Interviewer: The target is Protein TusB from Photobacterium: MLHTVTRSPFQSHALAQCLQFICAGDEILLLEDAVNVAVSENIYFDLIKNIGVKIYLLEADIIARGLQDKCDKSLDVIDYKGFVFLTEQHAQHMRWA

The starting antibody Fv has a heavy chain (HC) and a light chain (LC), each numbered sequentially: VH: QVQLQESGPGLVKPSETLSLTCTVSGFSKRSAFWHWVRQAPGKGLEWLGVINDDGETAYNTPFTSRLTISVDTSKNQFSLKLSSVTAADTAVYYCARYGRRGTVHWGQGTLVTVSS VL: EIVLTQSPDFQSVTPKEKVTITCRASQSVLNFLHWYQQKPDQSPKLLIKHGSTPESGIPSRFSGSGSGTDFTLTINSLEAEDAATYYCQQFFIVRSTFGQGTKLEIK

Here is the predicted structure of the unmutated complex.
Amino acid sequence: MLHTVTRSPFQSHALAQCLQFICAGDEILLLEDAVNVAVSENIYFDLIKNIGVKIYLLEADIIARGLQDKCDKSLDVIDYKGFVFLTEQHAQHMRWA
Amino acid sequence: QVQLQESGPGLVKPSETLSLTCTVSGFSKRSAFWHWVRQAPGKGLEWLGVINDDGETAYNTPFTSRLTISVDTSKNQFSLKLSSVTAADTAVYYCARYGRRGTVHWGQGTLVTVSS
Amino acid sequence: EIVLTQSPDFQSVTPKEKVTITCRASQSVLNFLHWYQQKPDQSPKLLIKHGSTPESGIPSRFSGSGSGTDFTLTINSLEAEDAATYYCQQFFIVRSTFGQGTKLEIK
Repeated sequence: MLHTVTRSPFQSHALAQCLQFICAGDEILLLEDAVNVAVSENIYFDLIKNIGVKIYLLEADIIARGLQDKCDKSLDVIDYKGFVFLTEQHAQHMRWA
Repeated sequence: QVQLQESGPGLVKPSETLSLTCTVSGFSKRSAFWHWVRQAPGKGLEWLGVINDDGETAYNTPFTSRLTISVDTSKNQFSLKLSSVTAADTAVYYCARYGRRGTVHWGQGTLVTVSS
Repeated sequence: EIVLTQSPDFQSVTPKEKVTITCRASQSVLNFLHWYQQKPDQSPKLLIKHGSTPESGIPSRFSGSGSGTDFTLTINSLEAEDAATYYCQQFFIVRSTFGQGTKLEIK
């Protein structure tokens, strides 16, 4: 399953709720304001690196928020082509907001 | 080595605004979450709220109408304002930094007494 | 809101005994739970991070276990200096919470 998250942890519980439902083989894509997690090198950085599923961030949303120089280089940032690829790799999708 | 120090008036009158500042030194370039926690005499720890370097906040539900947390990255400071205080707001107030790899740094705490 | 309930609220213990303190969350917090020790007139001191990882410099007699909703802090062979109040804290959601605390006294 592909999970998309569009809100930051400060805006809603979307990410926390998503993390409680993920299973092996699922992937997570952070969109819109959720990409702000990439610049918080606190509890959510450990999460991104160690949760056991792949987490991606949309480049367009990073650029739109001026975060290019603040993102950790180890994060998996993808463009719209990568976004289309992810949606094609998963039969089921869930949106968290 | 990150160090945090709370400062502000130790005595505040009822109905007024409690105002505290946390000054951060030994600072890493990496962003973090900046918390306020309080402890009334003889009571447990009570989480008040958090702010990140971008100014996004979350508050403990009972405090959402009275609490304002702000950050001034140019001064390496973040602050707390609690309006309309009563004797129930008498406590030791702590600031804390939560960083990556489970790191946590606490200030020493400052006692604020609300008394007429 | 995620509520953390500690047990017991209070325990009077003899040195060298094994002490177990529990923390139960009202919903899963994965491993996003810290344990603190607080002595009178001091700031909280981080003991165990992420449910089971000791903080640097913490004596080996302290250990943590559990994940999800049920967490345990264990003190093997209690020492007199361990008289303190112990708190669990969840930070799984941004609106964090503490347990009510467990006070240990030494006989």

Designer: All structures and effects of edits here are computed predictions, not measurements.

Interviewer: Does the first step, LC R95Y, hurt binding?

Designer: No, it's predicted to help greatly. The arginine in CDR-L3 has no steady target contact, whereas the tyrosine rests against target His13. An aromatic ring probably suits that histidine better than a flexible, charged chain. HC Ser31 also gains a hydrogen bond to the backbone of target Glu41. This becomes the template, the design we build on.

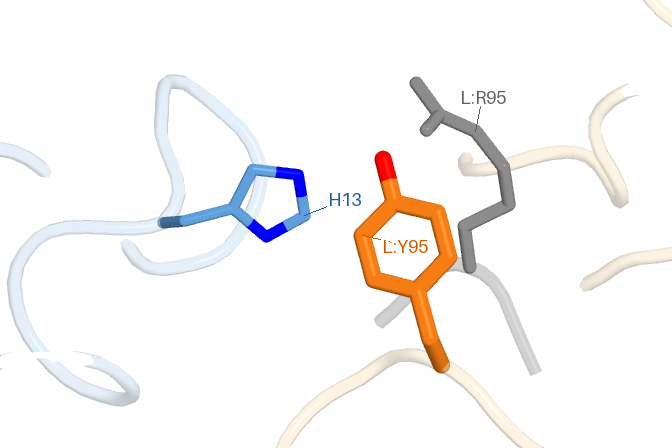
LC R95Y beside target His13, with the old side chain gray, the new one orange and the target's residues blue. Only one of the repeated predictions is pictured each time, with dashes for its possible hydrogen bonds; some don't hold up in repeat predictions, and the text doesn't count them.

Interviewer: Is HC E56W with LC S28Y something I'd regret ordering?

Designer: Probably; predicted binding gets far worse. In the template, HC Glu56 lies against target Phe10, and the backbone of LC Ser28 hydrogen-bonds to target Gln20. The variant has no reliable pose. Either large ring might crowd the interface, but I can't separate them.

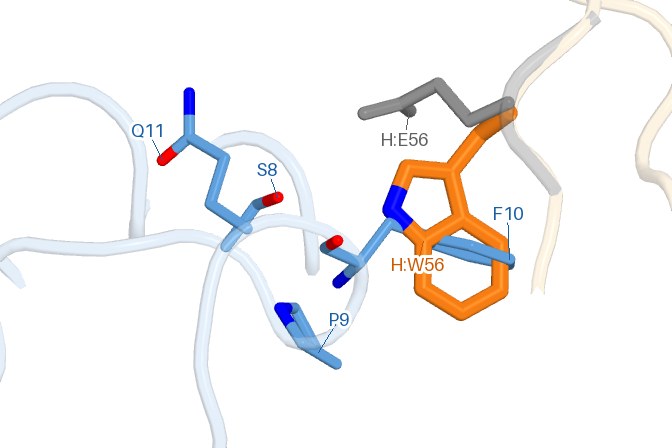
HC E56W laid onto the template's pose, with target Ser8, Pro9, Phe10 and Gln11.

Interviewer: Would HC T57F with LC Y95R hurt how the binder sticks?

Designer: Yes, it's predicted to hurt badly. HC position 57 only grazes target Phe10 with either side chain. Restoring LC Arg95 removes the tyrosine's contact with target His13, which the first step makes the likelier cause.

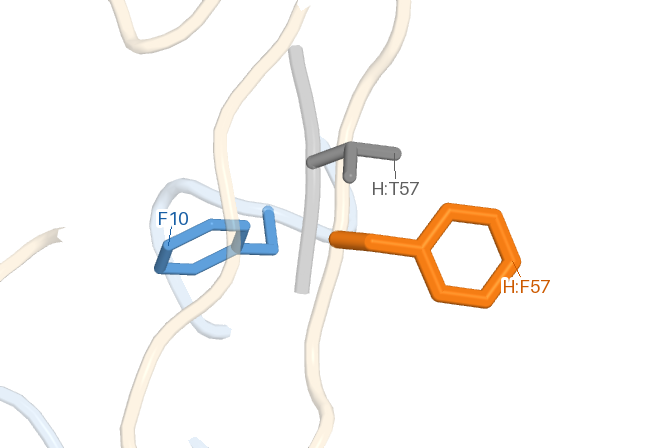
HC T57F with target Phe10.

Interviewer: Judge HC N52I with LC V94I: does binding drop?

Designer: Yes, it drops steeply in the prediction. Both original residues touch target Phe10, and LC Val94 also meets target Pro9. The fit around that ring may be tight, though the variant can't be placed confidently enough to tell.

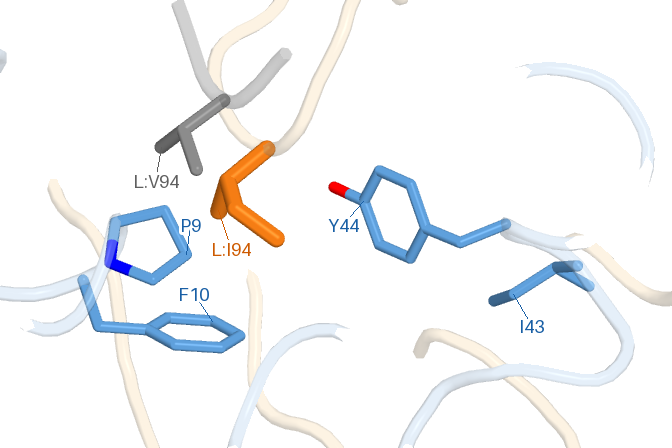
LC V94I with target Pro9, Phe10, Ile43 and Tyr44.

Interviewer: What's the binding verdict on HC D54L with LC F92Y?

Designer: Favorable: stronger predicted binding. HC Asp54 in CDR-H2 has no stable partner, while leucine nestles against target Asn36, Val39 and Leu67, a largely nonpolar patch that should prefer it to a charge. LC Phe92 touches target Ala16 and Leu19. Tyrosine keeps the Ala16 contact and adds hydrogen bonds to that residue's backbone and to target Gln20. Elsewhere, HC Arg30 gains a salt bridge with target Asp72. Either edit could be responsible, and both enter the template.

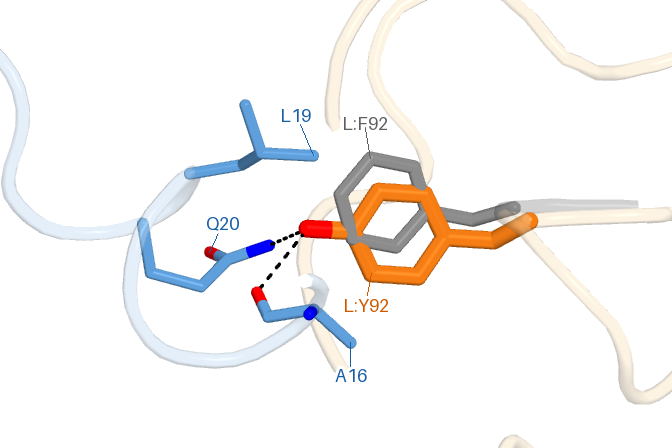
LC F92Y with target Ala16, Leu19 and Gln20.

Interviewer: Does HC A58M hurt binding?

Designer: Yes, it hurts the modelled binding. Alanine and methionine both sit against target Phe10, so the longer chain finds no new partner. The contacts don't explain the loss, and the template keeps alanine.

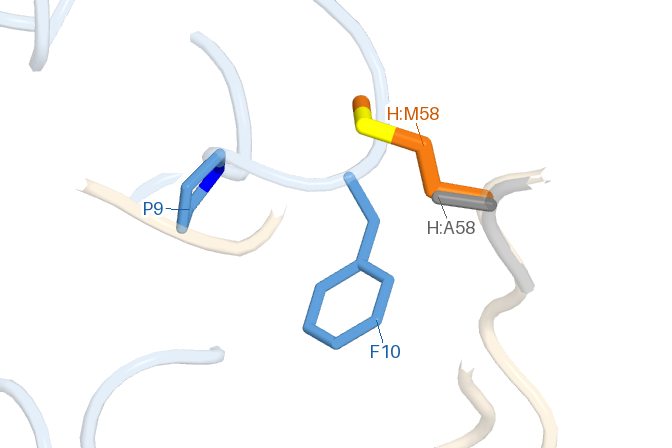
HC A58M with target Pro9 and Phe10.

Interviewer: Would I regret ordering HC E56S with LC V94F?

Designer: Probably; binding is expected to get much worse. HC Glu56 hydrogen-bonds to target Ser8 and Asn36 and leans on Phe10, while LC Val94 touches target Pro9 and Phe10. No dependable pose emerges. Serine may be too short to keep those bonds, or phenylalanine too large for valine's place.

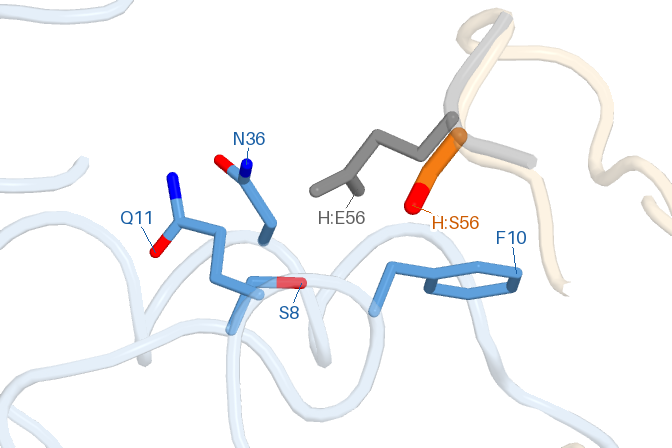
HC E56S laid onto the template's pose, with target Ser8, Phe10, Gln11 and Asn36.

Interviewer: Would HC R30F with HC G102I hurt the hold on the target?

Designer: Yes, it's predicted to hurt a lot. HC Arg30 forms salt bridges with target Glu41 and Asp72, whereas phenylalanine makes no lasting contact. HC Gly102 in CDR-H3 hydrogen-bonds through its backbone to target Asp46, whereas isoleucine merely brushes target Ile43 and Asp46. A branched side chain may obstruct that close backbone approach, but neither edit is isolated.

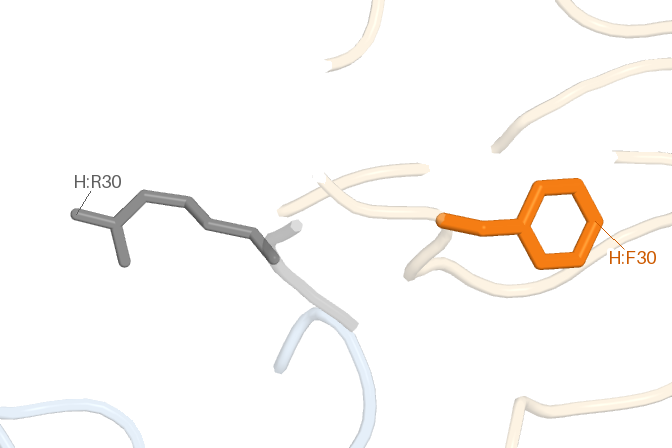
HC R30F, with the old binder laid onto the new pose and no target residue close enough to draw.

Interviewer: Judge the HC G99P variant: does binding drop?

Designer: Yes, computed binding drops sharply. Glycine only skims target Asn42 and Asp46, and proline only skims Ile43. Contacts shift elsewhere, though: HC Arg101 gains a salt bridge with target Asp46, while HC Ser31 loses its hold on target Val39. I suspect the rigid proline reshapes CDR-H3 and changes how the heavy chain sits.

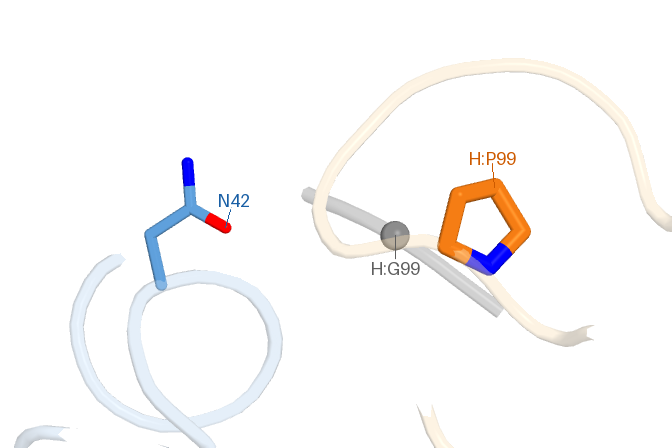
HC G99P with target Asn42.

Interviewer: What's the verdict on HC R30N with HC S31T?

Designer: Indifferent: no real change in predicted binding. Threonine retains serine's hydroxyl, its hydrogen bonds to the backbone of target Val39 and Glu41, and its packing against Val39. Asparagine gives up both of arginine's salt bridges, which suggests they are dispensable, at least alongside threonine. The template stays as it is.

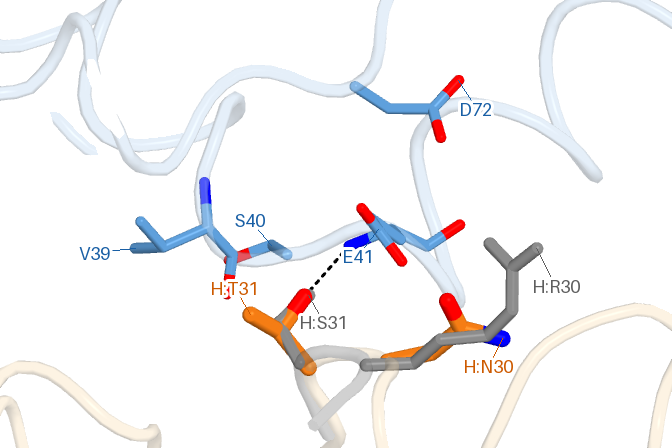
HC S31T and HC R30N with target Val39, Ser40, Glu41 and Asp72.

Interviewer: Does LC L30W hurt binding?

Designer: No, predicted binding is essentially unchanged. This CDR-L1 leucine hardly reaches target Leu47, Asn50 and Ile51. Tryptophan lies against target Leu19 and Ile51 and hydrogen-bonds to the Leu19 backbone, but LC His50 loses its packing against target Asp46. The changes may cancel, and the edit isn't kept.

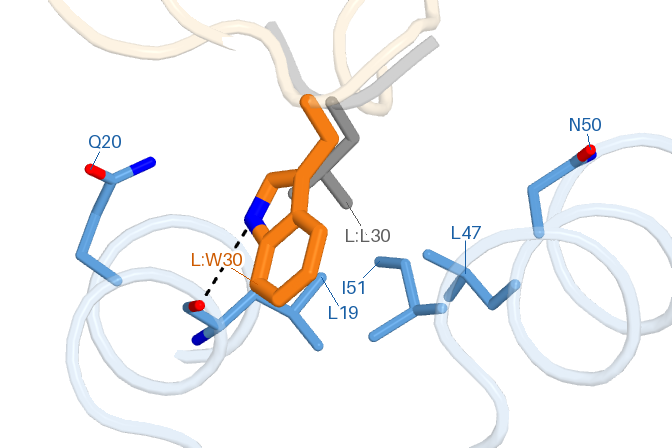
LC L30W with target Leu19, Gln20, Leu47, Asn50 and Ile51.

Interviewer: Is HC V50K with HC G99V an order I'd regret?

Designer: Probably; modelled binding gets far worse. HC Val50 lightly touches target Phe10, and HC Gly99 lightly touches target Asn42 and Asp46. Without a trustworthy pose for the variant, I can only suggest that lysine buries a charge, or that valine, like proline, denies CDR-H3 a shape glycine allows.

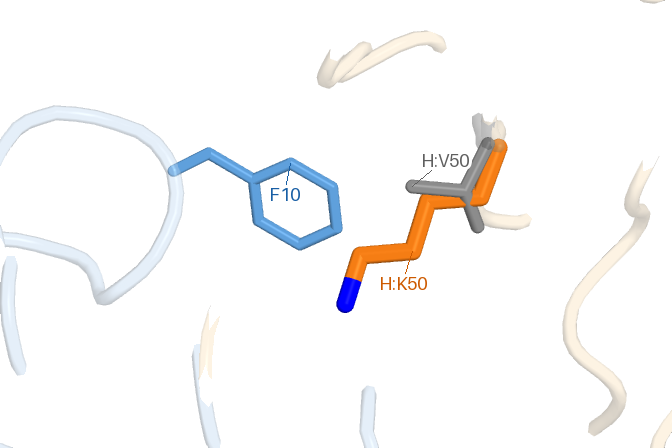
HC V50K laid onto the template's pose, with target Phe10.

Interviewer: Would LC F32Y hurt how the binder sticks?

Designer: Yes, it's predicted to hurt severely. This CDR-L1 phenylalanine rests on target Asp46 and Leu47. Tyrosine keeps both, adds target Ile43 and hydrogen-bonds to the Leu47 backbone. However, HC Arg30 and Ser31 between them lose contacts with target Asp72, Val39 and Glu41. Accommodating the hydroxyl may shift the binder, making a local gain costly elsewhere.

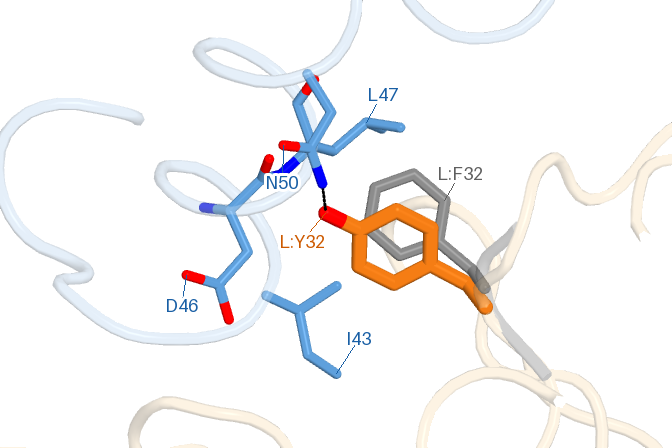
LC F32Y with target Ile43, Asp46, Leu47 and Asn50.

Interviewer: Judge HC F33P with LC H50L: does binding drop?

Designer: Yes, it's expected to drop. HC Phe33 in CDR-H1 spans target Phe10, Ser40, Asn42 and Ile43, while proline just grazes target Glu41. LC His50 in CDR-L2 hydrogen-bonds to target Asp46, which leucine's side chain cannot do. Both losses plausibly contribute.

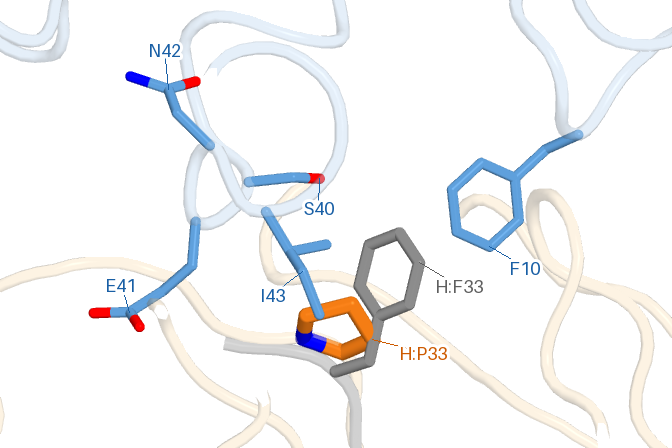
HC F33P with target Phe10, Ser40, Glu41, Asn42 and Ile43.

Interviewer: What's the binding verdict on LC F32I?

Designer: Unfavorable: weaker predicted binding. Isoleucine keeps the contact with target Leu47 but trades Asp46 for Ile43. As with tyrosine, HC Arg30 loses its bridge to target Asp72 and HC Ser31 its packing against target Val39. Phenylalanine's shape here seems to seat both chains better.

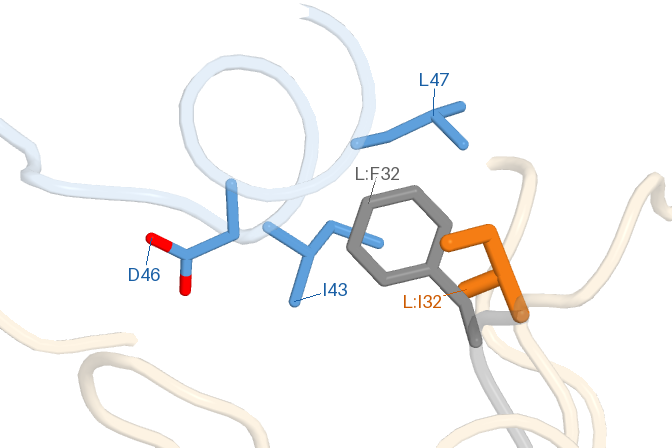
LC F32I with target Ile43, Asp46 and Leu47.

Interviewer: Does HC V50W with LC Y95Q hurt binding?

Designer: Yes, the predicted loss is large. HC Val50 lies at the edge of target Phe10 and LC Tyr95 against target His13, but the variant's placement is uncertain. Tryptophan may overfill valine's space, and glutamine lacks the ring that appears to suit the histidine.

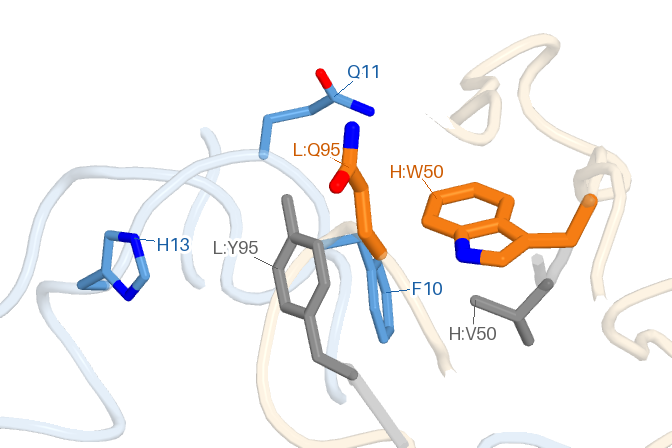
HC V50W and LC Y95Q with target Phe10, Gln11 and His13.

Interviewer: Would I regret ordering HC N52M with HC L54V?

Designer: Probably; computed binding gets much worse. Methionine keeps asparagine's contact with target Phe10 and adds Val39. Valine loses leucine's contacts with target Asn36, Val39 and Leu67, and scarcely reaches Lys70. It may be too short for that patch, although methionine could share the blame.

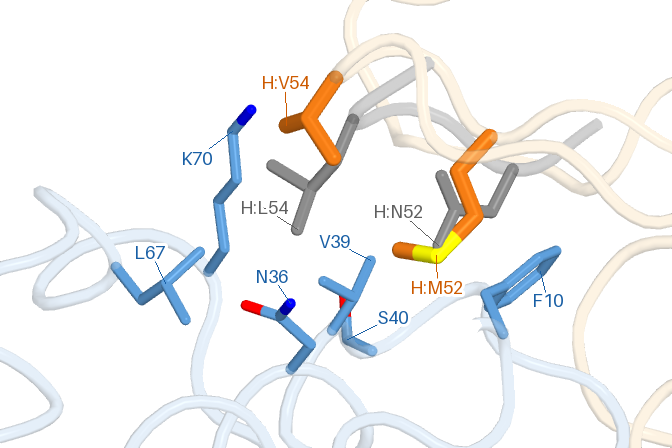
HC L54V and HC N52M with target Phe10, Asn36, Val39, Ser40, Leu67 and Lys70.

Interviewer: Which design comes out best overall?

Designer: The template carrying LC R95Y, HC D54L and LC F92Y. It has a confidently modelled interface and is predicted to bind far better than the start: VH: QVQLQESGPGLVKPSETLSLTCTVSGFSKRSAFWHWVRQAPGKGLEWLGVINDLGETAYNTPFTSRLTISVDTSKNQFSLKLSSVTAADTAVYYCARYGRRGTVHWGQGTLVTVSS VL: EIVLTQSPDFQSVTPKEKVTITCRASQSVLNFLHWYQQKPDQSPKLLIKHGSTPESGIPSRFSGSGSGTDFTLTINSLEAEDAATYYCQQFYIVYSTFGQGTKLEIK

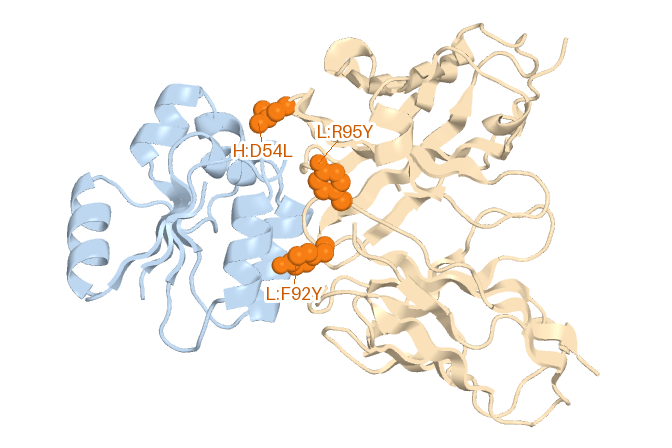
The whole final complex, with the target pale blue, the binder pale orange and the side chains that differ from the start as orange spheres.

Interviewer: So what does this target want from a binder?

Designer: The predictions favor a close fit around target Phe10, supplied by HC Phe33, Asn52, Glu56 and Ala58 and LC Val94. They favor an aromatic ring at LC 95 against target His13, and phenylalanine at LC 32 against target Asp46 and Leu47. As a pair, they also favor leucine at HC 54, reaching target Val39 and Leu67, and tyrosine at LC 92, bonding to target Ala16 and Gln20.

On the polar side, the favored design offers a small hydroxyl side chain at HC 31 to the backbone of target Val39 and Glu41. It holds target Asp46 with LC His50 and the backbone of HC Arg101 and Gly102. Position 30 on either chain tolerates some change.

The predictions argue against replacing HC Gly99 or enlarging HC Ala58. Less directly, through paired edits, they argue against replacing HC Gly102 or adding other bulk around target Phe10. They also warn against gaining a local contact at the expense of the other chain's fit.